Changing a nanobody against a Ruegeria histidine kinase

The target is a histidine kinase from Ruegeria, possibly just one domain of it: MATENTMTRDQMQSEALVIKSLLNATMALRNAPDPNDEAILLIEMAHQRSAKLNAALDAVNSQPSAT

The starting binder is a nanobody, numbered sequentially along its chain: QVQLVESGGGLAKPGGSLRLSCVATGTDLSIFFAGWYRQAPGKDRELVAEIYSYGKANYADSVKGRFTISRDDAKNAVYLQMSDLKSEDTAVYYCNIFIRIPTGGGYYLSAYWGQGTRVTVSS

The predicted pose of the binder on its target:
Amino acid sequence: MATENTMTRDQMQSEALVIKSLLNATMALRNAPDPNDEAILLIEMAHQRSAKLNAALDAVNSQPSAT
Amino acid sequence: QVQLVESGGGLAKPGGSLRLSCVATGTDLSIFFAGWYRQAPGKDRELVAEIYSYGKANYADSVKGRFTISRDDAKNAVYLQMSDLKSEDTAVYYCNIFIRIPTGGGYYLSAYWGQGTRVTVSS
């Protein structure tokens, strides 16, 4: 299992931006000629990044930050 | 293996212009969509502009009419033309590129952040 180590607050904020970008790109597919295949890839990646972000938030709650 | 190279940052005066570049290098890849973000000291990273498939773009309200995002798929590059620069544009700018990576019979998406390029706007 290739899970990343504990994320910093800035890294978690960057992950949230990535998820928003994936959803923005999904919404932009309204005019695409074949949106289903690309939409599935975007949604799968957003789901995966969201799970990773949630796991990072759990680690923060379990281990107080030094700052 | 994919690497991003950001360039074009530096010092500008108010009203000036800079052009940021972000080039993805690697074998057999293509850009799906990409964006530019920025982070000023003490603030969260924020979207500046995104460019999607088919060339559509989205901009933060604070940069509309001043900044233009573009892409060159032959070079796997994304650009941000910044004009009419203001002191509030001072930040580290990061590209974020979503790339199609071929696999047997298809592809998956991968996302990469650049290392950041500093833009300073001061008189």
């Amino acid at each position: 299992m290739a899970t990343e180590n504990t994320m910093t607050r800035d890294q978690m904020q960057s992950e949230a931006l990535v998820i928003k970008s994936l959803l923005n790109a999904t919404m932009a597919l309204r005019n695409a000629p074949d949106p289903n295949d690309e939409a599935i890839l975007l949604i799968e990646m957003a789901h995966q990044r969201s799970a990773k972000l949630n796991a990072a938030l759990d680690a923060v709650n379990s281990q107080p930050s030094a700052t | 293996q994919v690497q991003l190279v950001e360039s074009g940052g530096g010092l500008a005066k108010p009203g000036g212009s800079l052009r940021l570049s972000c080039v993805a290098t690697g074998t057999d890849l293509s850009i799906f969509f990409a964006g530019w973000y920025r982070q000023a000291p003490g603030k969260d990273r924020e979207l500046v502009a995104e460019i999607y498939s088919y060339g559509k773009a989205n901009y933060a309200d604070s940069v509309k009419g001043r900044f233009t995002i573009s892409r060159d798929d032959a070079k796997n590059a994304v650009y941000l033309q910044m004009s009419d620069l203001k002191s509030e544009d001072t930040a580290v700018y990061y590209c974020n590129i979503f790339i199609r990576i071929p696999t047997g019979g298809g592809y998956y998406l991968s996302a990469y952040w650049g290392q950041g390029t500093r833009v300073t706007v001061s008189s």

All structures and binding outcomes here are computed predictions, and none comes from an experiment.

The first mutant changes Y to T at position 52, Y to K at position 107 and A to R at position 111. The result is a large predicted loss. In the starting binder, Y52 in CDR2 lies against the target's N24, A25 and A28, while CDR3 residues Y107 and A111 only graze the target. Threonine may be too short to cover the ring's patch, but the mutant has no reliable modelled pose and the changes cannot be separated. The starting design remains the running best.

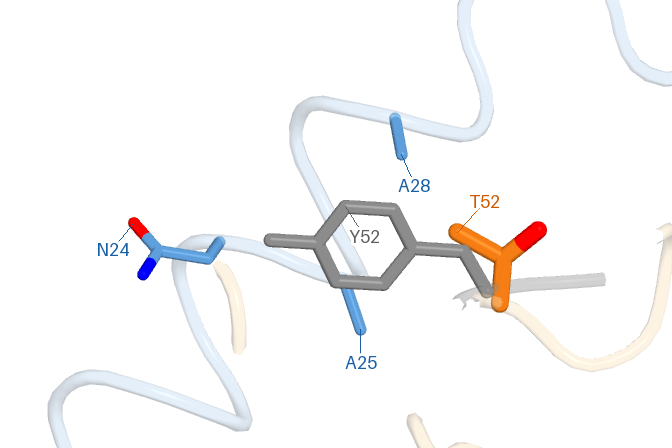
Y to T at position 52, overlaid on the earlier pose near target N24, A25 and A28, with the old side chain gray, the new one orange and target residues blue. Here and below, any dashes link polar atoms that lie close in one sampled model; the text goes by what most predictions agree on, which may be fewer bonds.

Changing F to L at position 32 and S to P at position 53 is favored by the calculation. In CDR1, the binder's F32 touches target E38 and L42, and leucine keeps only the nonpolar partner, L42. In CDR2, serine hardly reaches target E38, whereas proline rests against target L29. The binder's Y107 also gains a hydrogen bond to E38. Better matching of nonpolar surfaces may help, though neither change is tested alone. Both carry forward into the new running best.

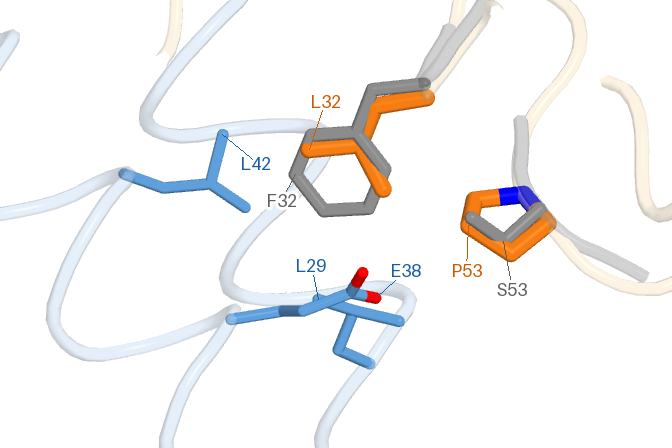
F to L at position 32 and S to P at position 53, with target L29, E38 and L42.

With F to A at position 98, the modelled interaction gets much weaker. This CDR3 phenylalanine sits among the target's V18, S21, L22 and M45, a mostly hydrophobic patch. A methyl group cannot fill the space of a ring, which probably explains why no dependable pose emerges. The running best keeps F98.

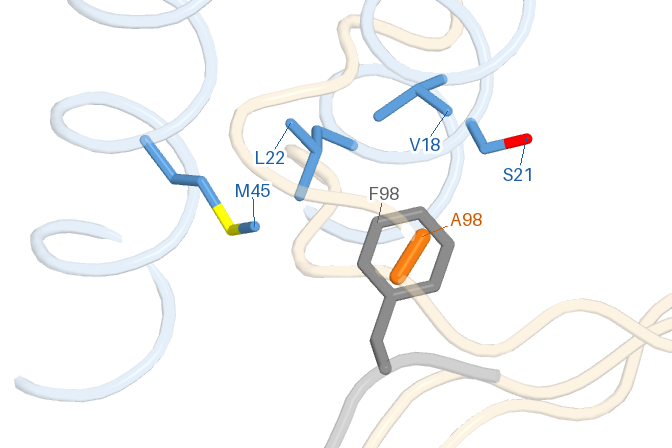
F to A at position 98, overlaid on the earlier pose near target V18, S21, L22 and M45.

The next mutant, Y to F at position 52, is predicted to stabilize the complex. The ring still covers target N24, A25 and A28 without its hydroxyl. The binder's Y54 gains a hydrogen bond to the backbone of target P33, while its Y37 and E50 lose theirs to target S21. Phenylalanine may suit the alanine-rich surface, but this trade of contacts does not clearly explain the gain. F52 joins the running best.

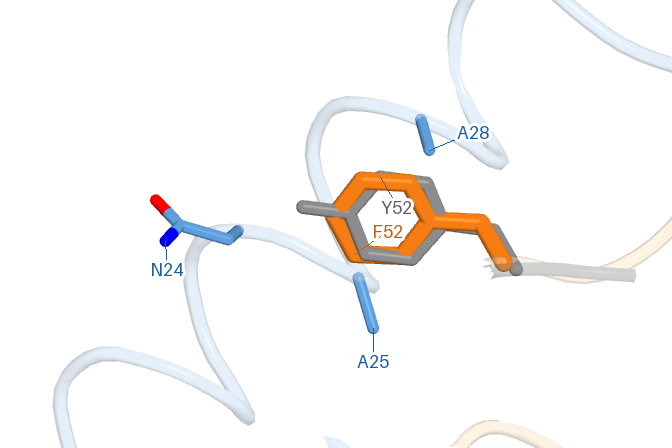
Y to F at position 52, with target N24, A25 and A28.

F to Y at position 52, Y to R at position 107 and L to I at position 109 together are strongly disfavored by the calculation. Position 52 keeps its partners. The binder's Y107, which hydrogen-bonds to target E38 and leans on L41, gives way to an arginine that pairs with target D37 instead. In CDR3, I109 adds target M45 to leucine's L41 and L42, and the binder's Y54 loses its backbone hydrogen bond. The new salt bridge may be a poor substitute for tyrosine's contacts. None of these changes is kept.

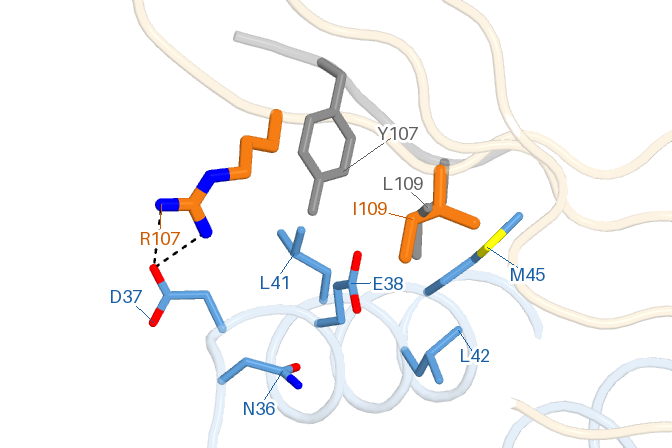
L to I at position 109 and Y to R at position 107, with target D37, E38, L41, L42 and M45.

A large predicted loss follows from F to L at position 33, P to L at position 53 and S to N at position 110. The binder's F33, in CDR1, spans target S21, L22, A25 and L42, while P53 meets target L29 and S110 only brushes target M45. Losing the broad ring is a plausible cause, but there is no trustworthy pose to check this against. The running best stands.

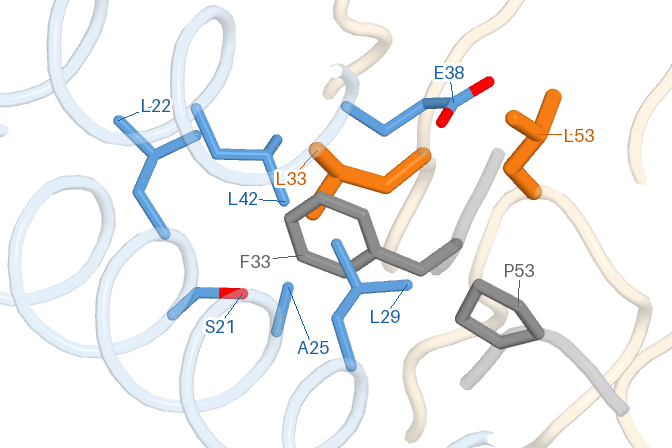
F to L at position 33 and P to L at position 53, with target S21, L22, A25, L29 and L42.

Another mutant changes D to G at position 28, R to K at position 100 and L to I at position 109, and the modelled interaction gets weaker. Binder position 28 makes no lasting contact either way. In CDR3, lysine preserves arginine's salt bridge to target E38, and I109 again reaches target M45. However, the binder's Y54 and Y107 lose their hydrogen bonds to the target. Keeping a charge pair apparently does not guarantee that the surrounding contacts survive. The changes are dropped.

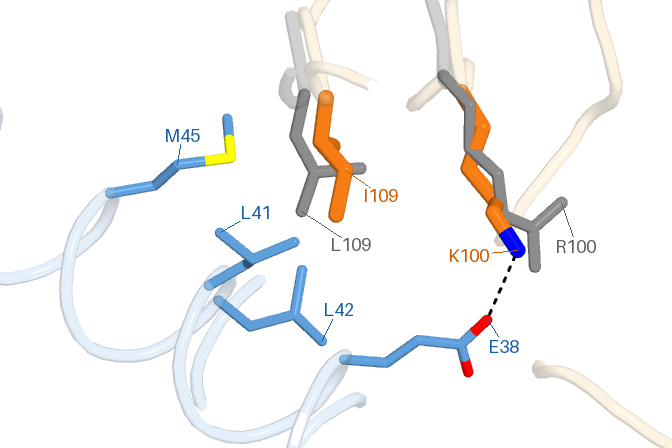
L to I at position 109 and R to K at position 100, with target E38, L41, L42 and M45.

On its own, Y to R at position 107 is predicted to destabilize the complex. Arginine forms a salt bridge with target E38, but gives up tyrosine's hydrogen bond and its close fit against target E38 and L41. The binder's Y54 also loses its bond to the target backbone. An exposed salt bridge competes with water and may be worth less than a well-placed ring. Y107 stays.

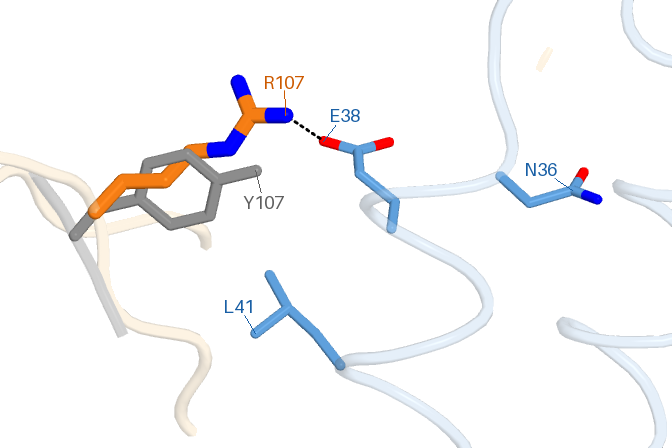
Y to R at position 107, with target N36, E38 and L41.

Pairing Y to R at position 107 with L to I at position 109 gives a large predicted loss. The arginine now turns to target D37, I109 touches target L41, L42 and M45, and the binder's Y54 hydrogen bond disappears again. The loss exceeds that of arginine alone, so isoleucine seems to hurt in this setting, perhaps by shifting the loop away from target E38. The running best is unchanged.

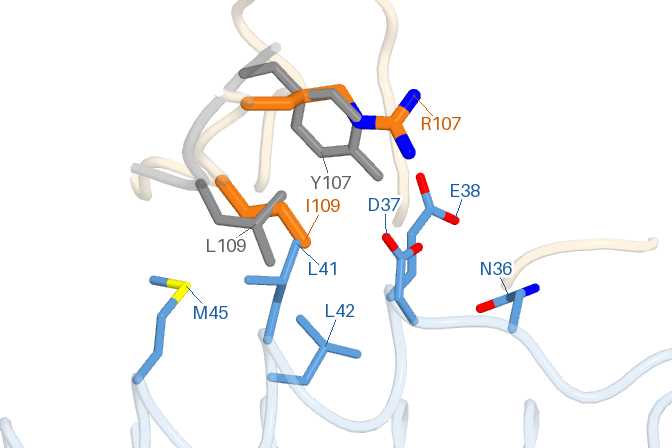
L to I at position 109 and Y to R at position 107, with target D37, E38, L41, L42 and M45.

The calculation disfavors the combination of L to A at position 32, F to W at position 33 and N to L at position 96. The binder's A32 no longer reaches target L42, and W33 keeps target S21 and A25 but loses L22 and L42. In CDR3, L96 settles against target V18, which asparagine only skims. The binder's Y37 gains hydrogen bonds, but its D44, R45 and E50 lose polar links to target R9, Q13 and N24, respectively. The larger ring may seat the binder differently. This mutant is set aside.

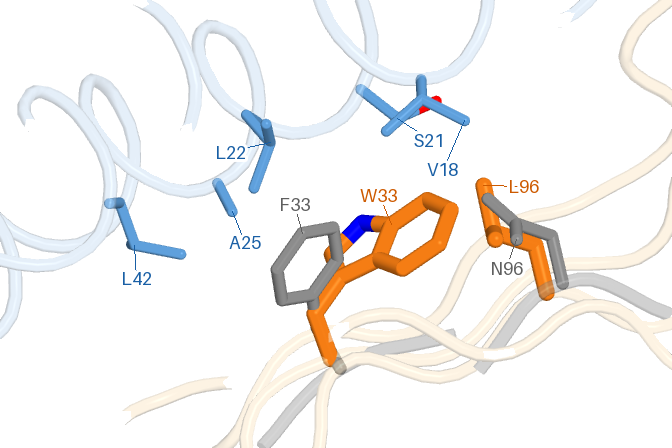
F to W at position 33 and N to L at position 96, with target V18, S21, L22, A25 and L42.

When the only change is F to W at position 52, the modelled interaction becomes far weaker. Tryptophan touches the same target residues, N24, A25 and A28. The binder's Y54 picks up target L29 but loses its backbone hydrogen bond, and framework residue W113 leaves target S14. The double ring may be too bulky to lie here without displacing other contacts. The running best retains F52.

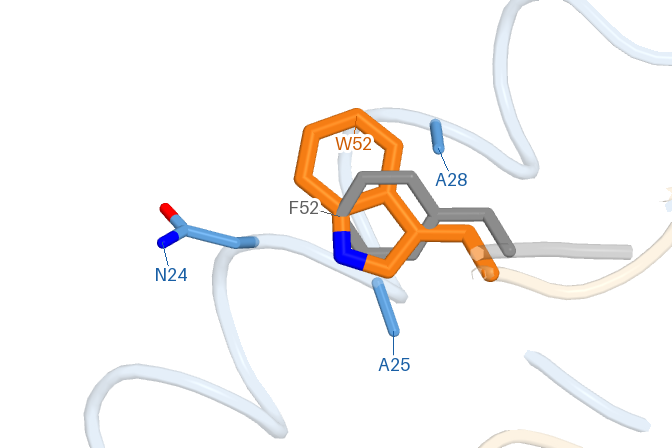
F to W at position 52, with target N24, A25 and A28.

Y to K at position 54, L to V at position 109 and S to E at position 110 bring a predicted loss. Lysine keeps the hydrogen bond to the backbone of target P33 and the contact with A32, but lacks tyrosine's snug fit against the proline. The binder's V109 trades target L41 for M45, and E110 remains marginal. Reduced nonpolar contact could account for the loss, though no one change is isolated. None is retained.

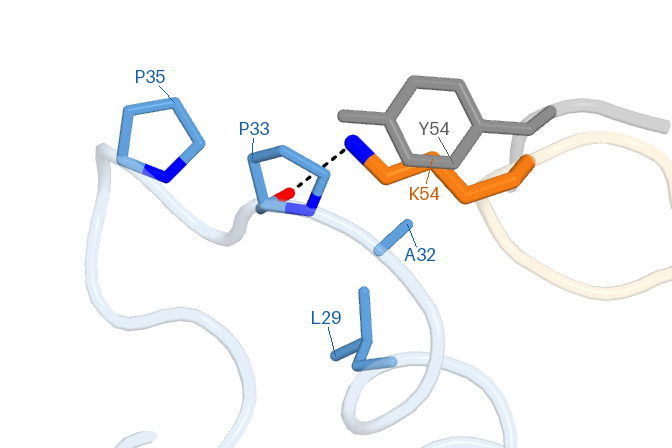
Y to K at position 54, with target L29, A32, P33 and P35.

F to Y at position 52, L to I at position 109 and A to M at position 111 yield a predicted gain. The binder's Y52 covers the usual patch, and I109 touches target L41 and M45 rather than L41 and L42. Where alanine scarcely meets the target, M111 reaches its V18. The binder's E50 regains its hydrogen bond to target S21, although Y107 leaves target L41 and W113 leaves target S14. The same changes at 52 and 109 fare badly alongside R107, so their setting matters, and methionine's added hydrophobic contact plausibly helps. All three enter the running best.

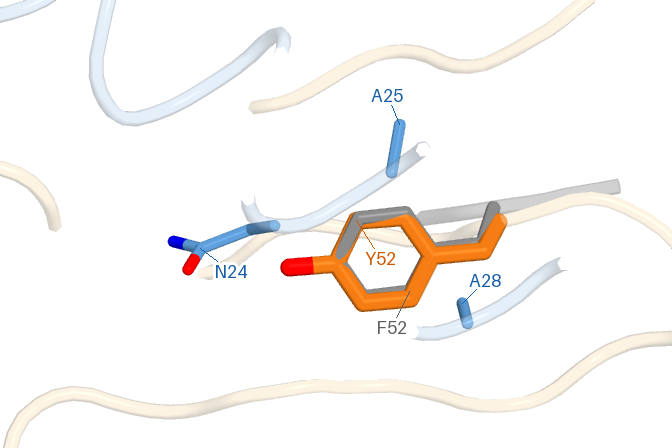
F to Y at position 52, with target N24, A25 and A28.

Changing F to I at position 33 and M to E at position 111 is predicted to destabilize the complex severely. The first removes the ring that spans target S21, L22, A25 and L42, and the second puts a charge where methionine meets target V18. Either could spoil a hydrophobic contact, and no convincing pose is found to tell them apart. Both are discarded.

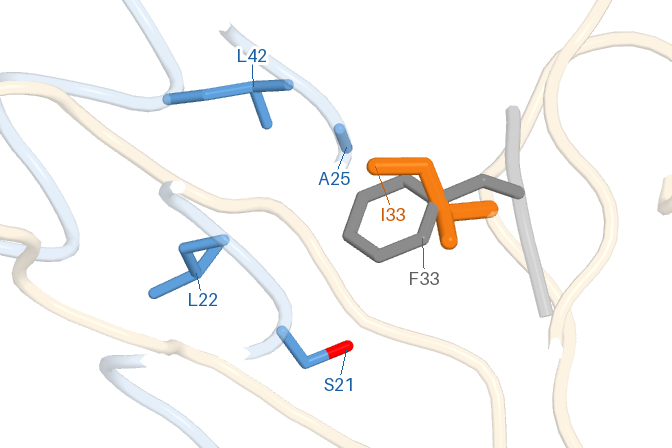
F to I at position 33, overlaid on the earlier pose near target S21, L22, A25 and L42.

A mutant with E to Y at position 50, Y to R at position 52 and Y to F at position 107 is heavily disfavored by the calculation. In the running best, E50 in CDR2 hydrogen-bonds to target S21 and N24, Y52 covers the adjacent alanines, and Y107 hydrogen-bonds to target E38. The changes put all of these at risk, but the mutant's pose is too uncertain to show which matters most. The running best holds.

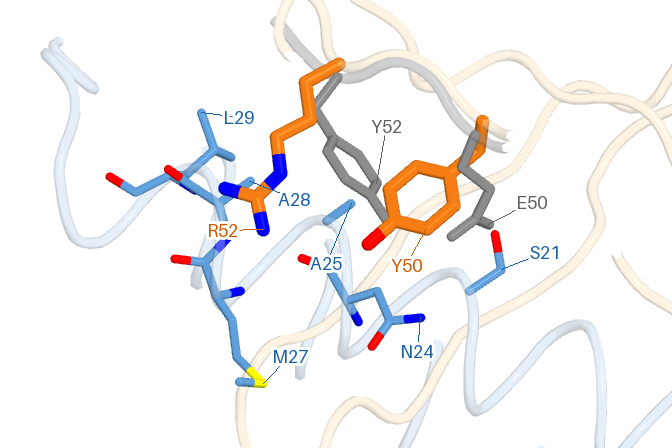
Y to R at position 52 and E to Y at position 50, overlaid on the earlier pose near target S21, N24, A25 and A28.

The modelled interaction weakens with Y to W at position 54. Tryptophan still rests on A32 and P33 in the target's loop, but the hydrogen bond to the P33 backbone is gone. Tyrosine seems to suit this site because it offers both a ring and a well-placed donor, whereas the earlier lysine keeps the bond without the ring. Y54 is kept.

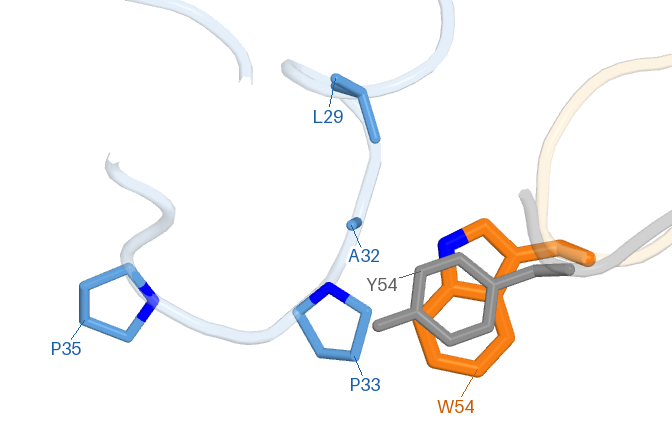
Y to W at position 54, with target L29, A32, P33 and P35.

F to Y at position 98 produces a large predicted loss. Phenylalanine here nestles among target V18, L22 and M45, and adding just a hydroxyl leaves no reliable pose. That polar group probably lacks either room or a partner. Together with the alanine mutant, this suggests a site that needs to be filled by a wholly nonpolar side chain. F98 remains.

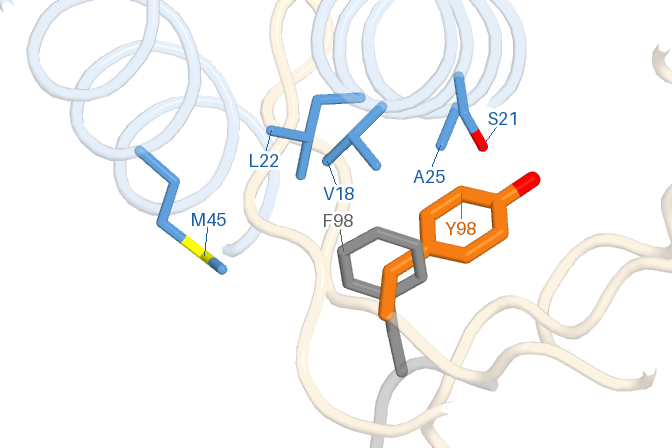
F to Y at position 98, overlaid on the earlier pose near target V18, L22 and M45.

E to L at position 50, F to Y at position 98 and R to N at position 100 are predicted to destabilize the complex greatly. Leucine cannot make glutamate's hydrogen bonds to target S21 and N24, and asparagine cannot form a salt bridge with target E38. No credible pose results, but Y98 alone already has that effect, so little is learned about the other two changes. The running best stays as it is.

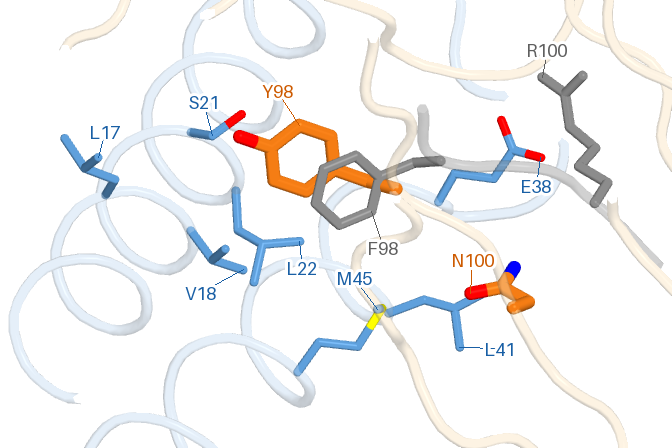
F to Y at position 98 and R to N at position 100, overlaid on the earlier pose near target V18, L22, E38 and M45.

With Y to F at position 52, Y to G at position 54 and R to K at position 100, the modelled interaction gets much weaker. The binder's F52 keeps its patch and K100 still pairs with target E38, but glycine loses all steady contact with the target's loop. The binder's E50 lets go of target S21, and Y107 shifts its hydrogen bond to the backbone of target E38. Losing the Y54 ring is a likely contributor, though it is not isolated. These changes are not adopted.

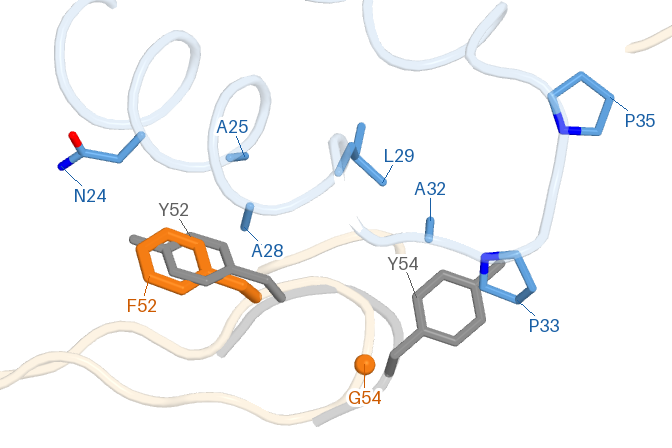
Y to F at position 52 and Y to G at position 54, with target N24, A25, A28, A32 and P33.

The best design overall carries L32, P53, I109 and M111, with position 52 back at its original tyrosine. It shows a large predicted gain over the start and has a confidently modelled interface.

Its sequence is: QVQLVESGGGLAKPGGSLRLSCVATGTDLSILFAGWYRQAPGKDRELVAEIYPYGKANYADSVKGRFTISRDDAKNAVYLQMSDLKSEDTAVYYCNIFIRIPTGGGYYISMYWGQGTRVTVSS

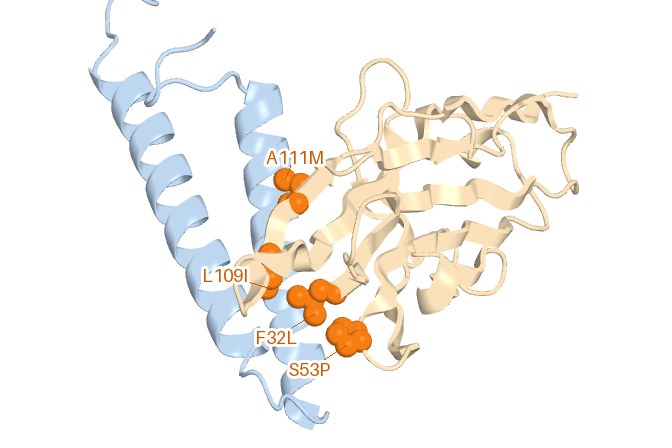
The whole final complex, with the target pale blue, the binder pale orange and the side chains that differ from the start shown as orange spheres.

The predictions favor a binder that covers the target's hydrophobic helical surface with closely fitted side chains. Position 98 needs phenylalanine against target V18, L22 and M45, and neither alanine nor tyrosine substitutes. Phenylalanine is also preferred at 33, although its replacements all come with other changes. Position 52 takes phenylalanine or tyrosine over target N24, A25 and A28, but not tryptophan. Nonpolar L32, P53, I109 and M111 extend the coverage to target L42, L29, L41 and V18, respectively, and are supported in combination rather than singly.

Around this core, the predictions favor the binder's Y54 at the target's P33 loop, its E50 beside target S21 and N24, and its R100 and Y107 at target E38. The framework contacts of Y37, D44, R45 and W113 are present but never directly tested. The changes to avoid are those that shrink or enlarge the fitted rings, place polar groups on the hydrophobic patch, or trade Y107 for arginine, even though it brings a new salt bridge.